Researcher: A phenylalanine sits beside a proline in a loop of this target, a Mut7-C RNAse domain-containing protein from Chitinophagaceae.

The target sequence is: MSTQPRFVADVHLGRLARQLRMLGFDTAYSAAWSKPQLLKTAVSKNRILLTRQTALAQNPFLQTFIIESEHTAPKLAQVIAHFGRHHLEPFTRCMACNCLLEPVQKADVLHRLQPATIQEFHHFWQCPQCSRVYWQGSHYQRMMQQINQLKND

The starting design, a 74-residue minibinder, is: DRARKVRLLMERFSEEELRAKLRRLARHFGEEEVAEAVEDMTKETLAAVLYRGPVNATGAEELDAELVEVVFVL

Folding the sequences together gives this model.
């Protein structure tokens, strides 16, 4: 069994990076990185570079995965189909910080939640760095539906 | 298999040797940002980057036959 891949996403792939983090992948990303900073991070941290820049596949020092679609849903599907659904660990990483989430009791985060969320959901996770609270809402459910429709052949 | 080759590189070469090898190859291919990043890499990362790509590039065996031996023979 291979270990879970670790990514770094090109600056134009911020939504993809957040989606991968939601699914539990360690994904480095900054909208502020220059190209040299992006490449330095990919190499020095030994990460797979997600990019649409096909010329970067020719760089022998990089592990490059070329994202072929301009559209959000096919981008995520392409990554998951290639690296495998067995690596998914949803709700282990903060979408904003990439740090590991901690399970929390609903009672401890009630002040952060809308009444409908309190009524409908019972399992919550929180980022220890930025305090964001997460749950398995409709956005997550739609993402998993897309992933579950991928062919395994 | 990749993990085995990375381990073999780490066993065969010191961290300083791996760092020097990667720095030299990066400069040869004109990748100065990579050559600078080498200074901050762990031994495992140095080996992983060396295994991944530059040894497959044209002329790598002329630059470092010892490295090519570990990657392709052992």
């Amino acid at each position: 069994m291979s270990t879970q891949p670790r990514f770094v996403a090109d600056v134009h792939l911020g939504r993809l990076a957040r989606q991968l983090r939601m699914l539990g992948f360690d994904t480095a990303y900054s909208a502020a990185w220059s190209k040299p900073q992006l490449l330095k991070t990919a190499v020095s941290k030994n990460r797979i570079l997600l990019t649409r820049q096909t010329a970067l596949a020719q760089n022998p020092f990089l592990q490059t995965f070329i994202i072929e679609s301009e559209h959000t849903a096919p981008k995520l599907a392409q990554v998951i189909a290639h690296f495998g659904r067995h690596h998914l660990e949803p709700f282990t990483r903060c979408m904003a910080c990439n740090c590991l989430l901690e399970p929390v009791q609903k009672a401890d985060v009630l002040h952060r939640l809308q009444p409908a969320t309190i009524q409908e959901f019972h399992h919550f996770w929180q980022c220890p760095q930025c305090s964001r609270v997460y749950w398995q809402g409709s956005h997550y459910q739609r993402m998993m539906q897309q992933i579950n429709q991928l062919k395994n052949d | 298999d990749r993990a085995r080759k990375v381990r073999l590189l780490m066993e065969r070469f010191s961290e300083e040797e791996l760092r020097a090898k990667l720095r030299r190859l990066a400069r040869h291919f004109g990748e100065e940002e990579v050559a600078e990043a080498v200074e901050d890499m762990t031994k495992e990362t140095l080996a992983a980057v060396l295994y991944r790509g530059p040894v497959n590039a044209t002329g790598a065996e002329e630059l470092d036959a010892e490295l090519v031996e570990v990657v392709f023979v052992l």

Modeller: The structures are modelled, so read every effect on binding as a prediction, not a measurement. Every mutation is in the binder, and each variant is compared with the parent sequence, the best design so far.

Researcher: Is A57S, in helix 4, a gain-of-affinity substitution?

Modeller: The starting design has no reliable placement on the target, so A57 has no known partners. No, predicted affinity is about unchanged, and the mutation is dropped. S57 only grazes target P60, probably giving its hydroxyl little to do.

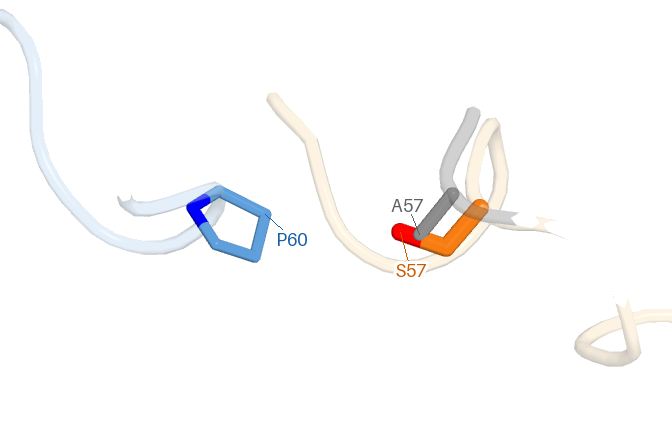
A57S near target P60, with the old side chain gray, the new one orange and target residues blue. Only one of the repeated predictions is pictured each time, with dashes for its possible hydrogen bonds; the text follows the consensus of the predictions, so the two can differ.

Researcher: Is binding enhanced by the G59M variant?

Modeller: This loop glycine's contacts are likewise unknown. No, predicted binding is essentially unaltered. The methionine finds no lasting partner on the target, so its hydrophobic surface seems to go unused.

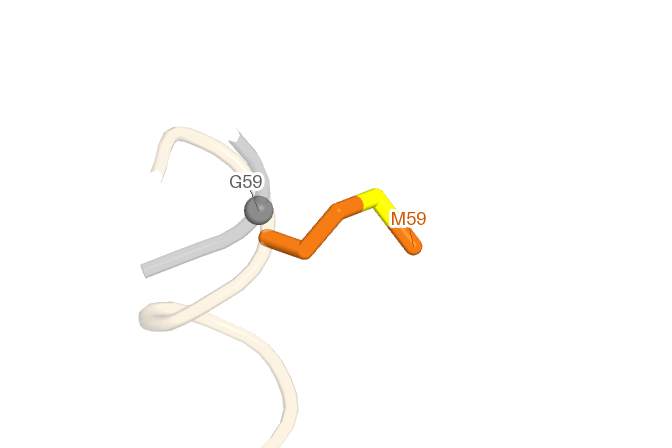
G59M, with no target residue close enough to draw.

Researcher: After F29Q, how well does this binder bind?

Modeller: F29 lies in helix 2, its partners undefined. The variant is predicted to bind about as well as before and is not kept. Q29 rests against target F61, the loop phenylalanine, but that contact alone brings no evident gain.

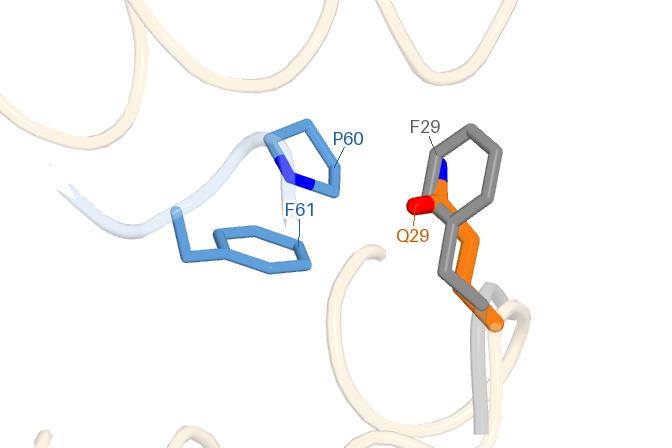
F29Q with target P60 and F61.

Researcher: What happens to affinity when L25M+R52V is introduced?

Modeller: Neither L25 in helix 2 nor R52 in helix 4 has assignable contacts in the starting design. Predicted affinity falls. The variant's placement is also uncertain, so contacts cannot explain the loss, and either mutation could be responsible.

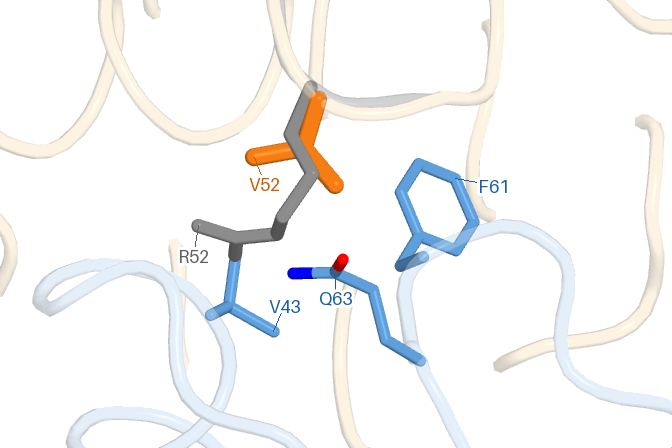
R52V with target V43, F61 and Q63.

Researcher: Does F29Q+A65K make the binder stick better?

Modeller: F29 and A65, which is in helix 5, start without defined partners. Yes, predicted binding improves, and both mutations enter the parent sequence. The binder now has a defined position, with Q29 against target F61 and K65 making no persistent contact. F29Q alone changes little, so A65K appears to contribute, by itself or together with it, though the contacts do not show how.

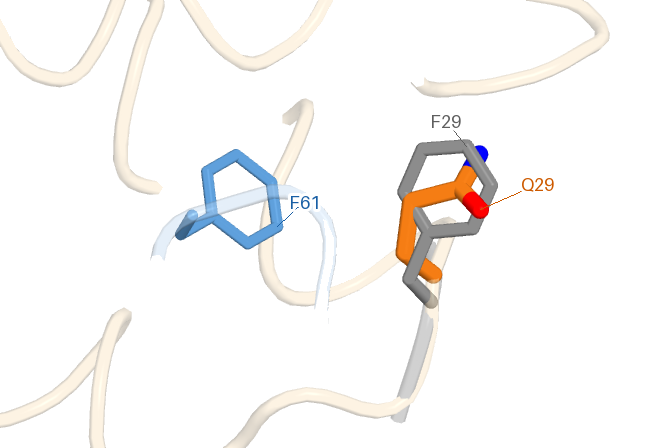
F29Q with target F61.

Researcher: Is R52F a gain-of-affinity substitution?

Modeller: In the new parent sequence, R52 hydrogen-bonds to target N46 and the backbone of target F61, and lies against target Q63. No, it sharply reduces predicted affinity. The binder loses its defined position, plausibly because a phenyl ring cannot replace the hydrogen bonds that arginine donates.

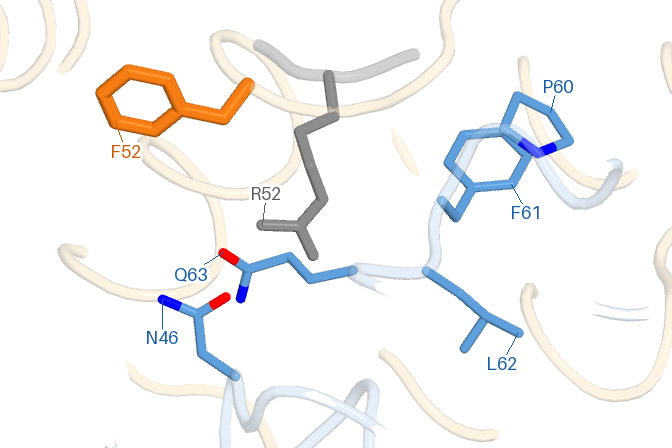
R52F with target N46, F61 and Q63.

Researcher: Is binding enhanced by A26L+A48Y?

Modeller: A26 in helix 2 sits against target F61, while A48 in helix 4 brushes target N46. No, predicted binding is greatly diminished, and no reliable arrangement emerges. Both mutations add bulk, so crowding is plausible, but neither can be singled out.

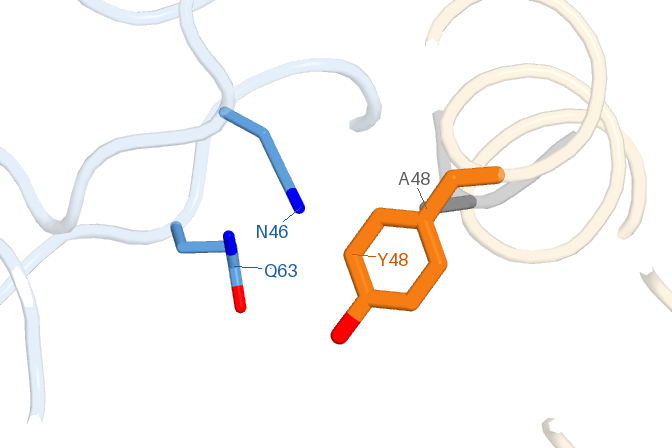
A48Y with target N46 and Q63.

Researcher: After T58P, how well does it bind?

Modeller: T58, in helix 4, has no regular contact with the target. Binding is expected to be about as good as before, so threonine stays. The proline also lacks a partner. Elsewhere, binder R52 meets target L62 and binder P54 meets target F61, while binder N56 stops resting on target P60. These shifts may offset one another.

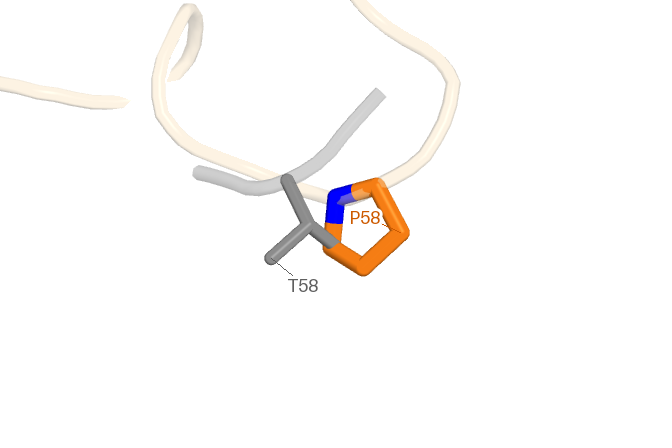
T58P, with no target residue near enough to show.

Researcher: What happens to affinity with L22E?

Modeller: L22, in helix 2, leans on target F61. Predicted affinity falls steeply, and the binder's position becomes uncertain. A carboxylate is costly to pull out of water and probably makes a poor neighbour for that aromatic ring.

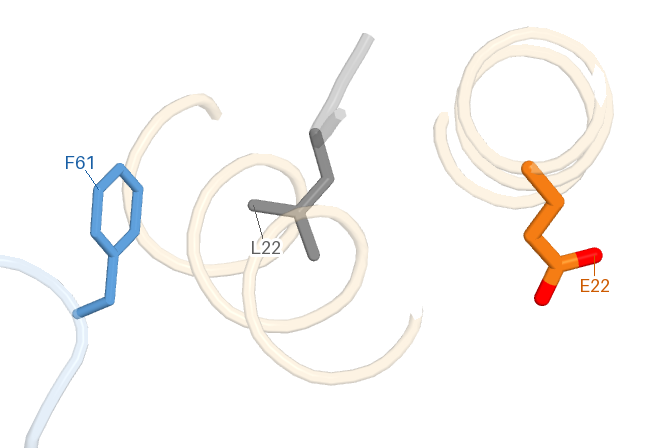
L22E with target F61.

Researcher: In your view, does A26M+M41W make it stick better?

Modeller: A26 touches target F61, and M41, in a loop, lies across V43 and S44 of the target helix. No, predicted binding is much worse, with no dependable placement. The larger side chains may not fit between the two proteins, although their effects cannot be separated.

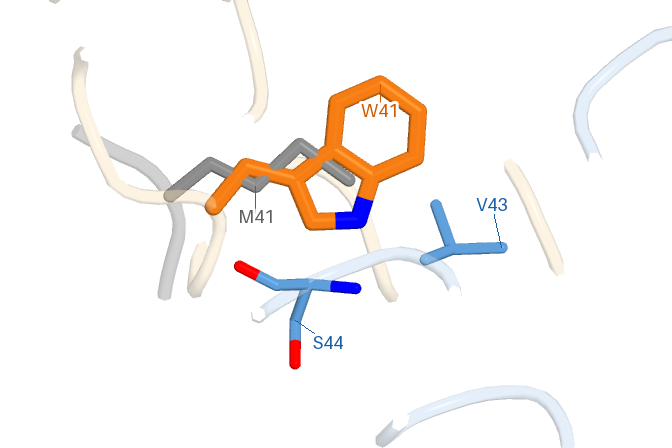
M41W with target V43 and S44.

Researcher: Is A37K a gain-of-affinity mutation?

Modeller: A37, in helix 3, nestles against target K40. No, it greatly reduces predicted affinity, and the complex is no longer well defined. Lysine probably crowds this spot while bringing two positive charges together.

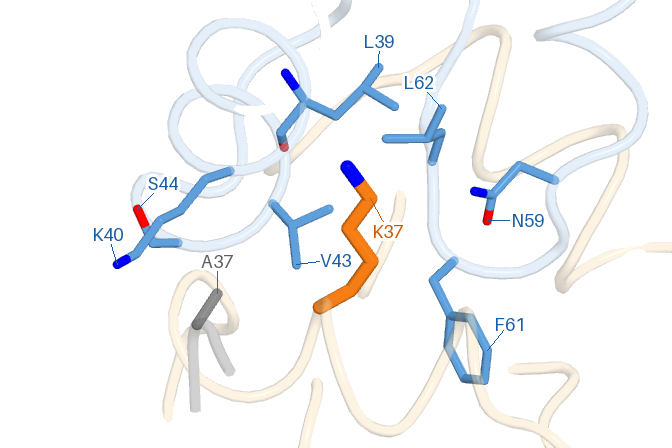
A37K with target residues including L39, K40, V43 and F61.

Researcher: Is binding enhanced by the L25F+N56Q variant?

Modeller: L25 contacts target F61. N56, in helix 4, rests on target P60 and hydrogen-bonds to its backbone. No, predicted binding is essentially unaltered, and the parent sequence stands. F25 only skims target F61, Q56 has no stable partner, and binder P54 picks up contact with target F61. The asparagine's hydrogen bond seems dispensable, at least in this combination.

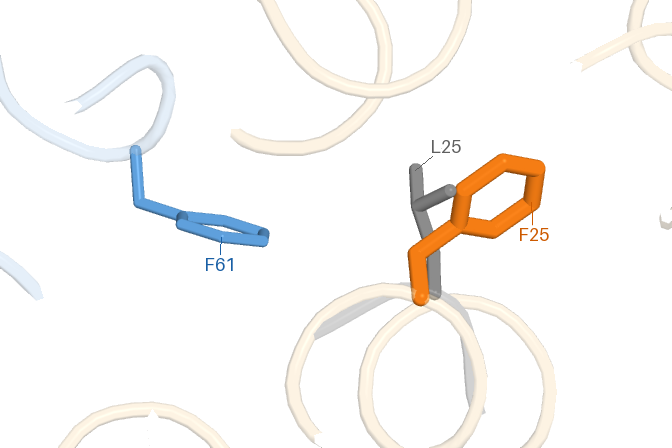
L25F with target F61.

Researcher: How well does the binder bind after A26K?

Modeller: Again, A26 puts its methyl group against target F61. The prediction is far weaker binding, with no trustworthy placement. This time the loss belongs to position 26 alone. Charge may contribute, but all the variants with a larger residue here fare badly, which suggests limited room.

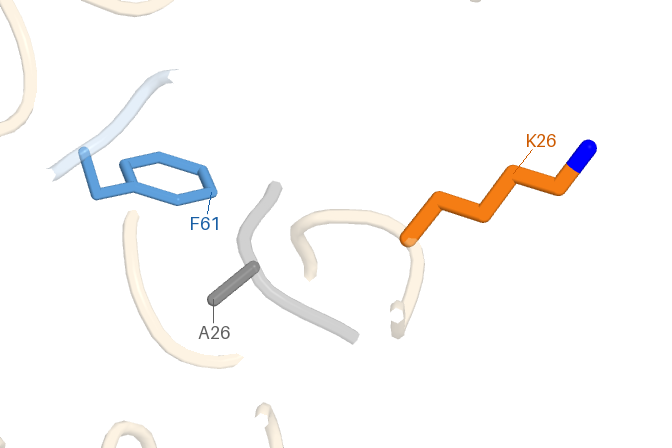
A26K with target F61.

Researcher: What happens to affinity when V49A is introduced?

Modeller: V49, in helix 4, bridges target V43 and F61. Predicted affinity falls, and the binder no longer settles in a clear position. Alanine likely leaves a gap where valine's branches meet those hydrophobic side chains.

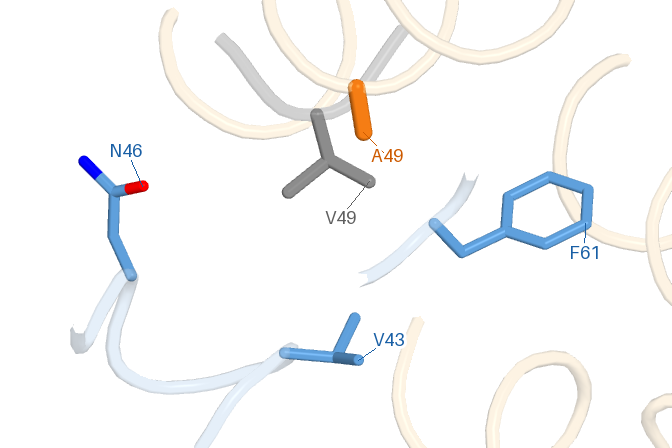
V49A with target V43, N46 and F61.

Researcher: Does L25D help the binder stick to the target?

Modeller: L25 is one of the helix 2 residues lining target F61. No, it makes predicted binding much worse and leaves the placement unresolved. Since phenylalanine is tolerated here alongside N56Q, the likely problem is a short, charged side chain where the target ring needs nonpolar cover.

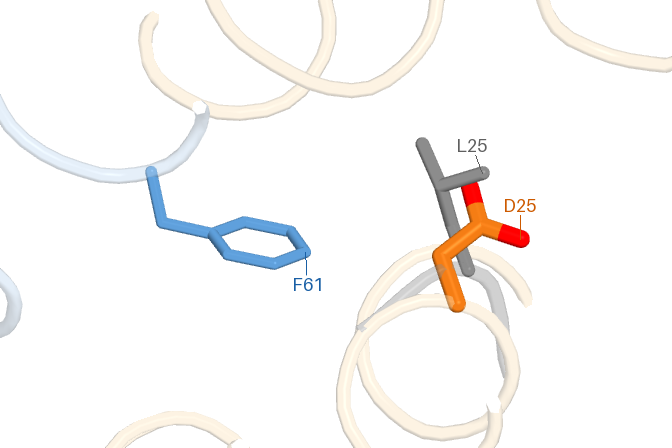
L25D with target F61.

Researcher: Is E31K a gain-of-affinity substitution?

Modeller: E31, in a loop, hydrogen-bonds to target N59 and lies against both it and target F61. No, predicted affinity is about unchanged, so glutamate stays. K31 loses the hydrogen bond but still touches both residues. Tolerance of a charge reversal suggests that the side chain's hydrocarbon stem matters more than its tip.

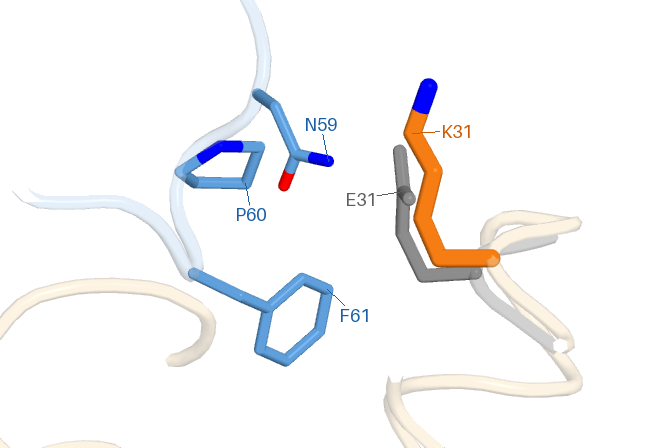
E31K with target N59, P60 and F61.

Researcher: Is binding to the target enhanced by E33I?

Modeller: E33, in helix 3, touches target P36. Yes, predicted binding is enhanced, and E33I joins the parent sequence. I33 reaches target L39 and K40 as well as P36. Its branched hydrocarbon probably suits this patch of proline, leucine and lysine stem better than a carboxylate does. Meanwhile, binder T45 gains contact with target N46, and binder N56 loses its packing against target P60.

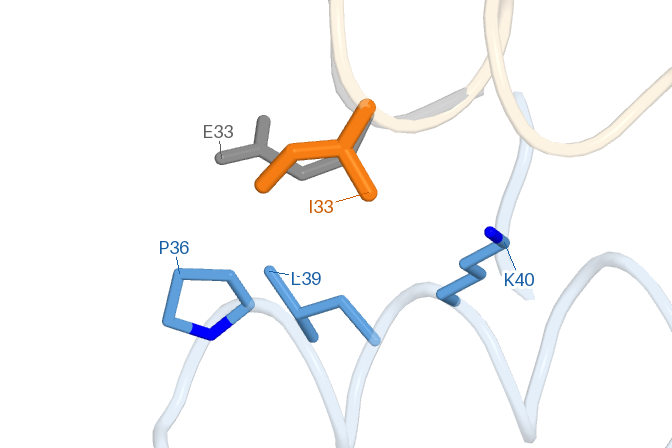
E33I with target P36, L39 and K40.

Researcher: After P54F, how well does this binder bind?

Modeller: P54, in helix 4, contacts target F61 in the current parent sequence. The variant is predicted to bind far better and is carried forward. Yet F54 itself has no consistent target contact. Instead, binder N56 gains packing and a backbone hydrogen bond with target P60, and binder E31 gains packing with target N59, while binder T45 leaves target N46. Proline lacks the backbone hydrogen that helices use for bonding, so replacing it may let helix 4 sit better. That is an inference, and it does not show that phenylalanine specifically is needed.

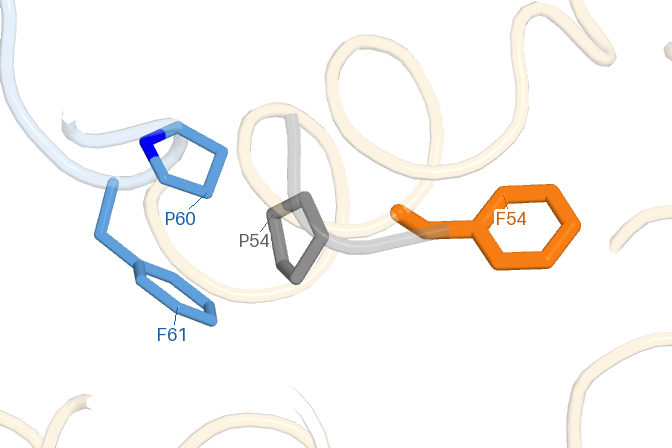
P54F with target P60 and F61.

Researcher: What happens to affinity with A48T?

Modeller: A48 makes only glancing contact with target N46. Predicted affinity holds steady, and alanine stays. T48 touches that residue just as lightly, while binder R52 adds packing against target F61. The position seems peripheral enough to accept a modest increase in size.

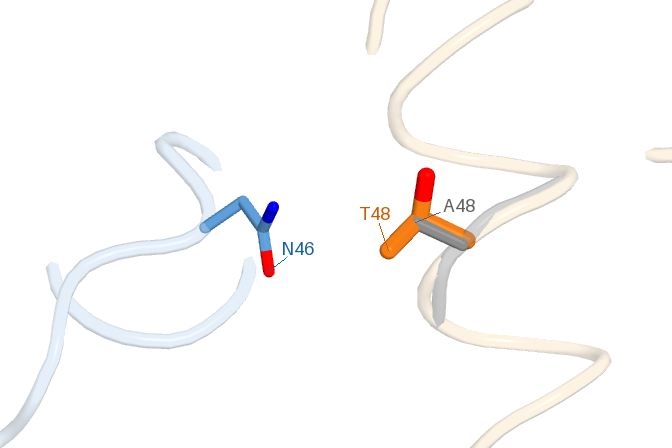
A48T with target N46.

Researcher: Which design comes out best overall?

Modeller: The one carrying F29Q+E33I+P54F+A65K. It is predicted to bind far better than the starting design, with a confidently modelled interface.

Its sequence is: DRARKVRLLMERFSEEELRAKLRRLARHQGEEIVAEAVEDMTKETLAAVLYRGFVNATGAEELDKELVEVVFVL

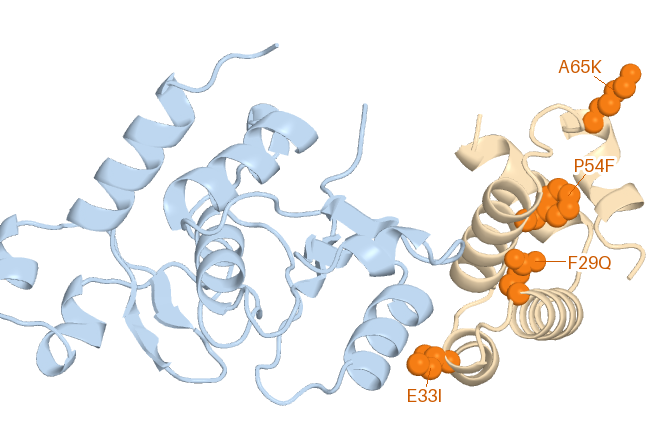
The whole final complex, with the target pale blue, the binder pale orange and side chains that differ from the start as orange spheres.

Researcher: What does this target want from a binder?

Modeller: The predictions favor a snug, mostly nonpolar pocket around target F61, formed by binder L22, L25, A26, V34 and V49, with Q29 and E31 also touching the ring. They favor hydrophobic residues at 22 and 25, a small one at 26 and valine's bulk at 49, while 31 accepts either charge.

Along the target helix, they favor a hydrophobic residue at binder position 33, facing target P36, L39 and K40, and alanine over lysine at 37. Binder M41 covers target V43 and S44, and binder D40 forms a salt bridge with target K40, though neither is tested alone. In helix 4, they favor R52 for its hydrogen bonds to target N46 and the F61 backbone, and phenylalanine over proline at 54, apparently for indirect reasons.

The changes they disfavor in the binder are acidic residues at 22 or 25, lysine at 26 or 37, a smaller side chain at 49 and loss of the arginine at 52.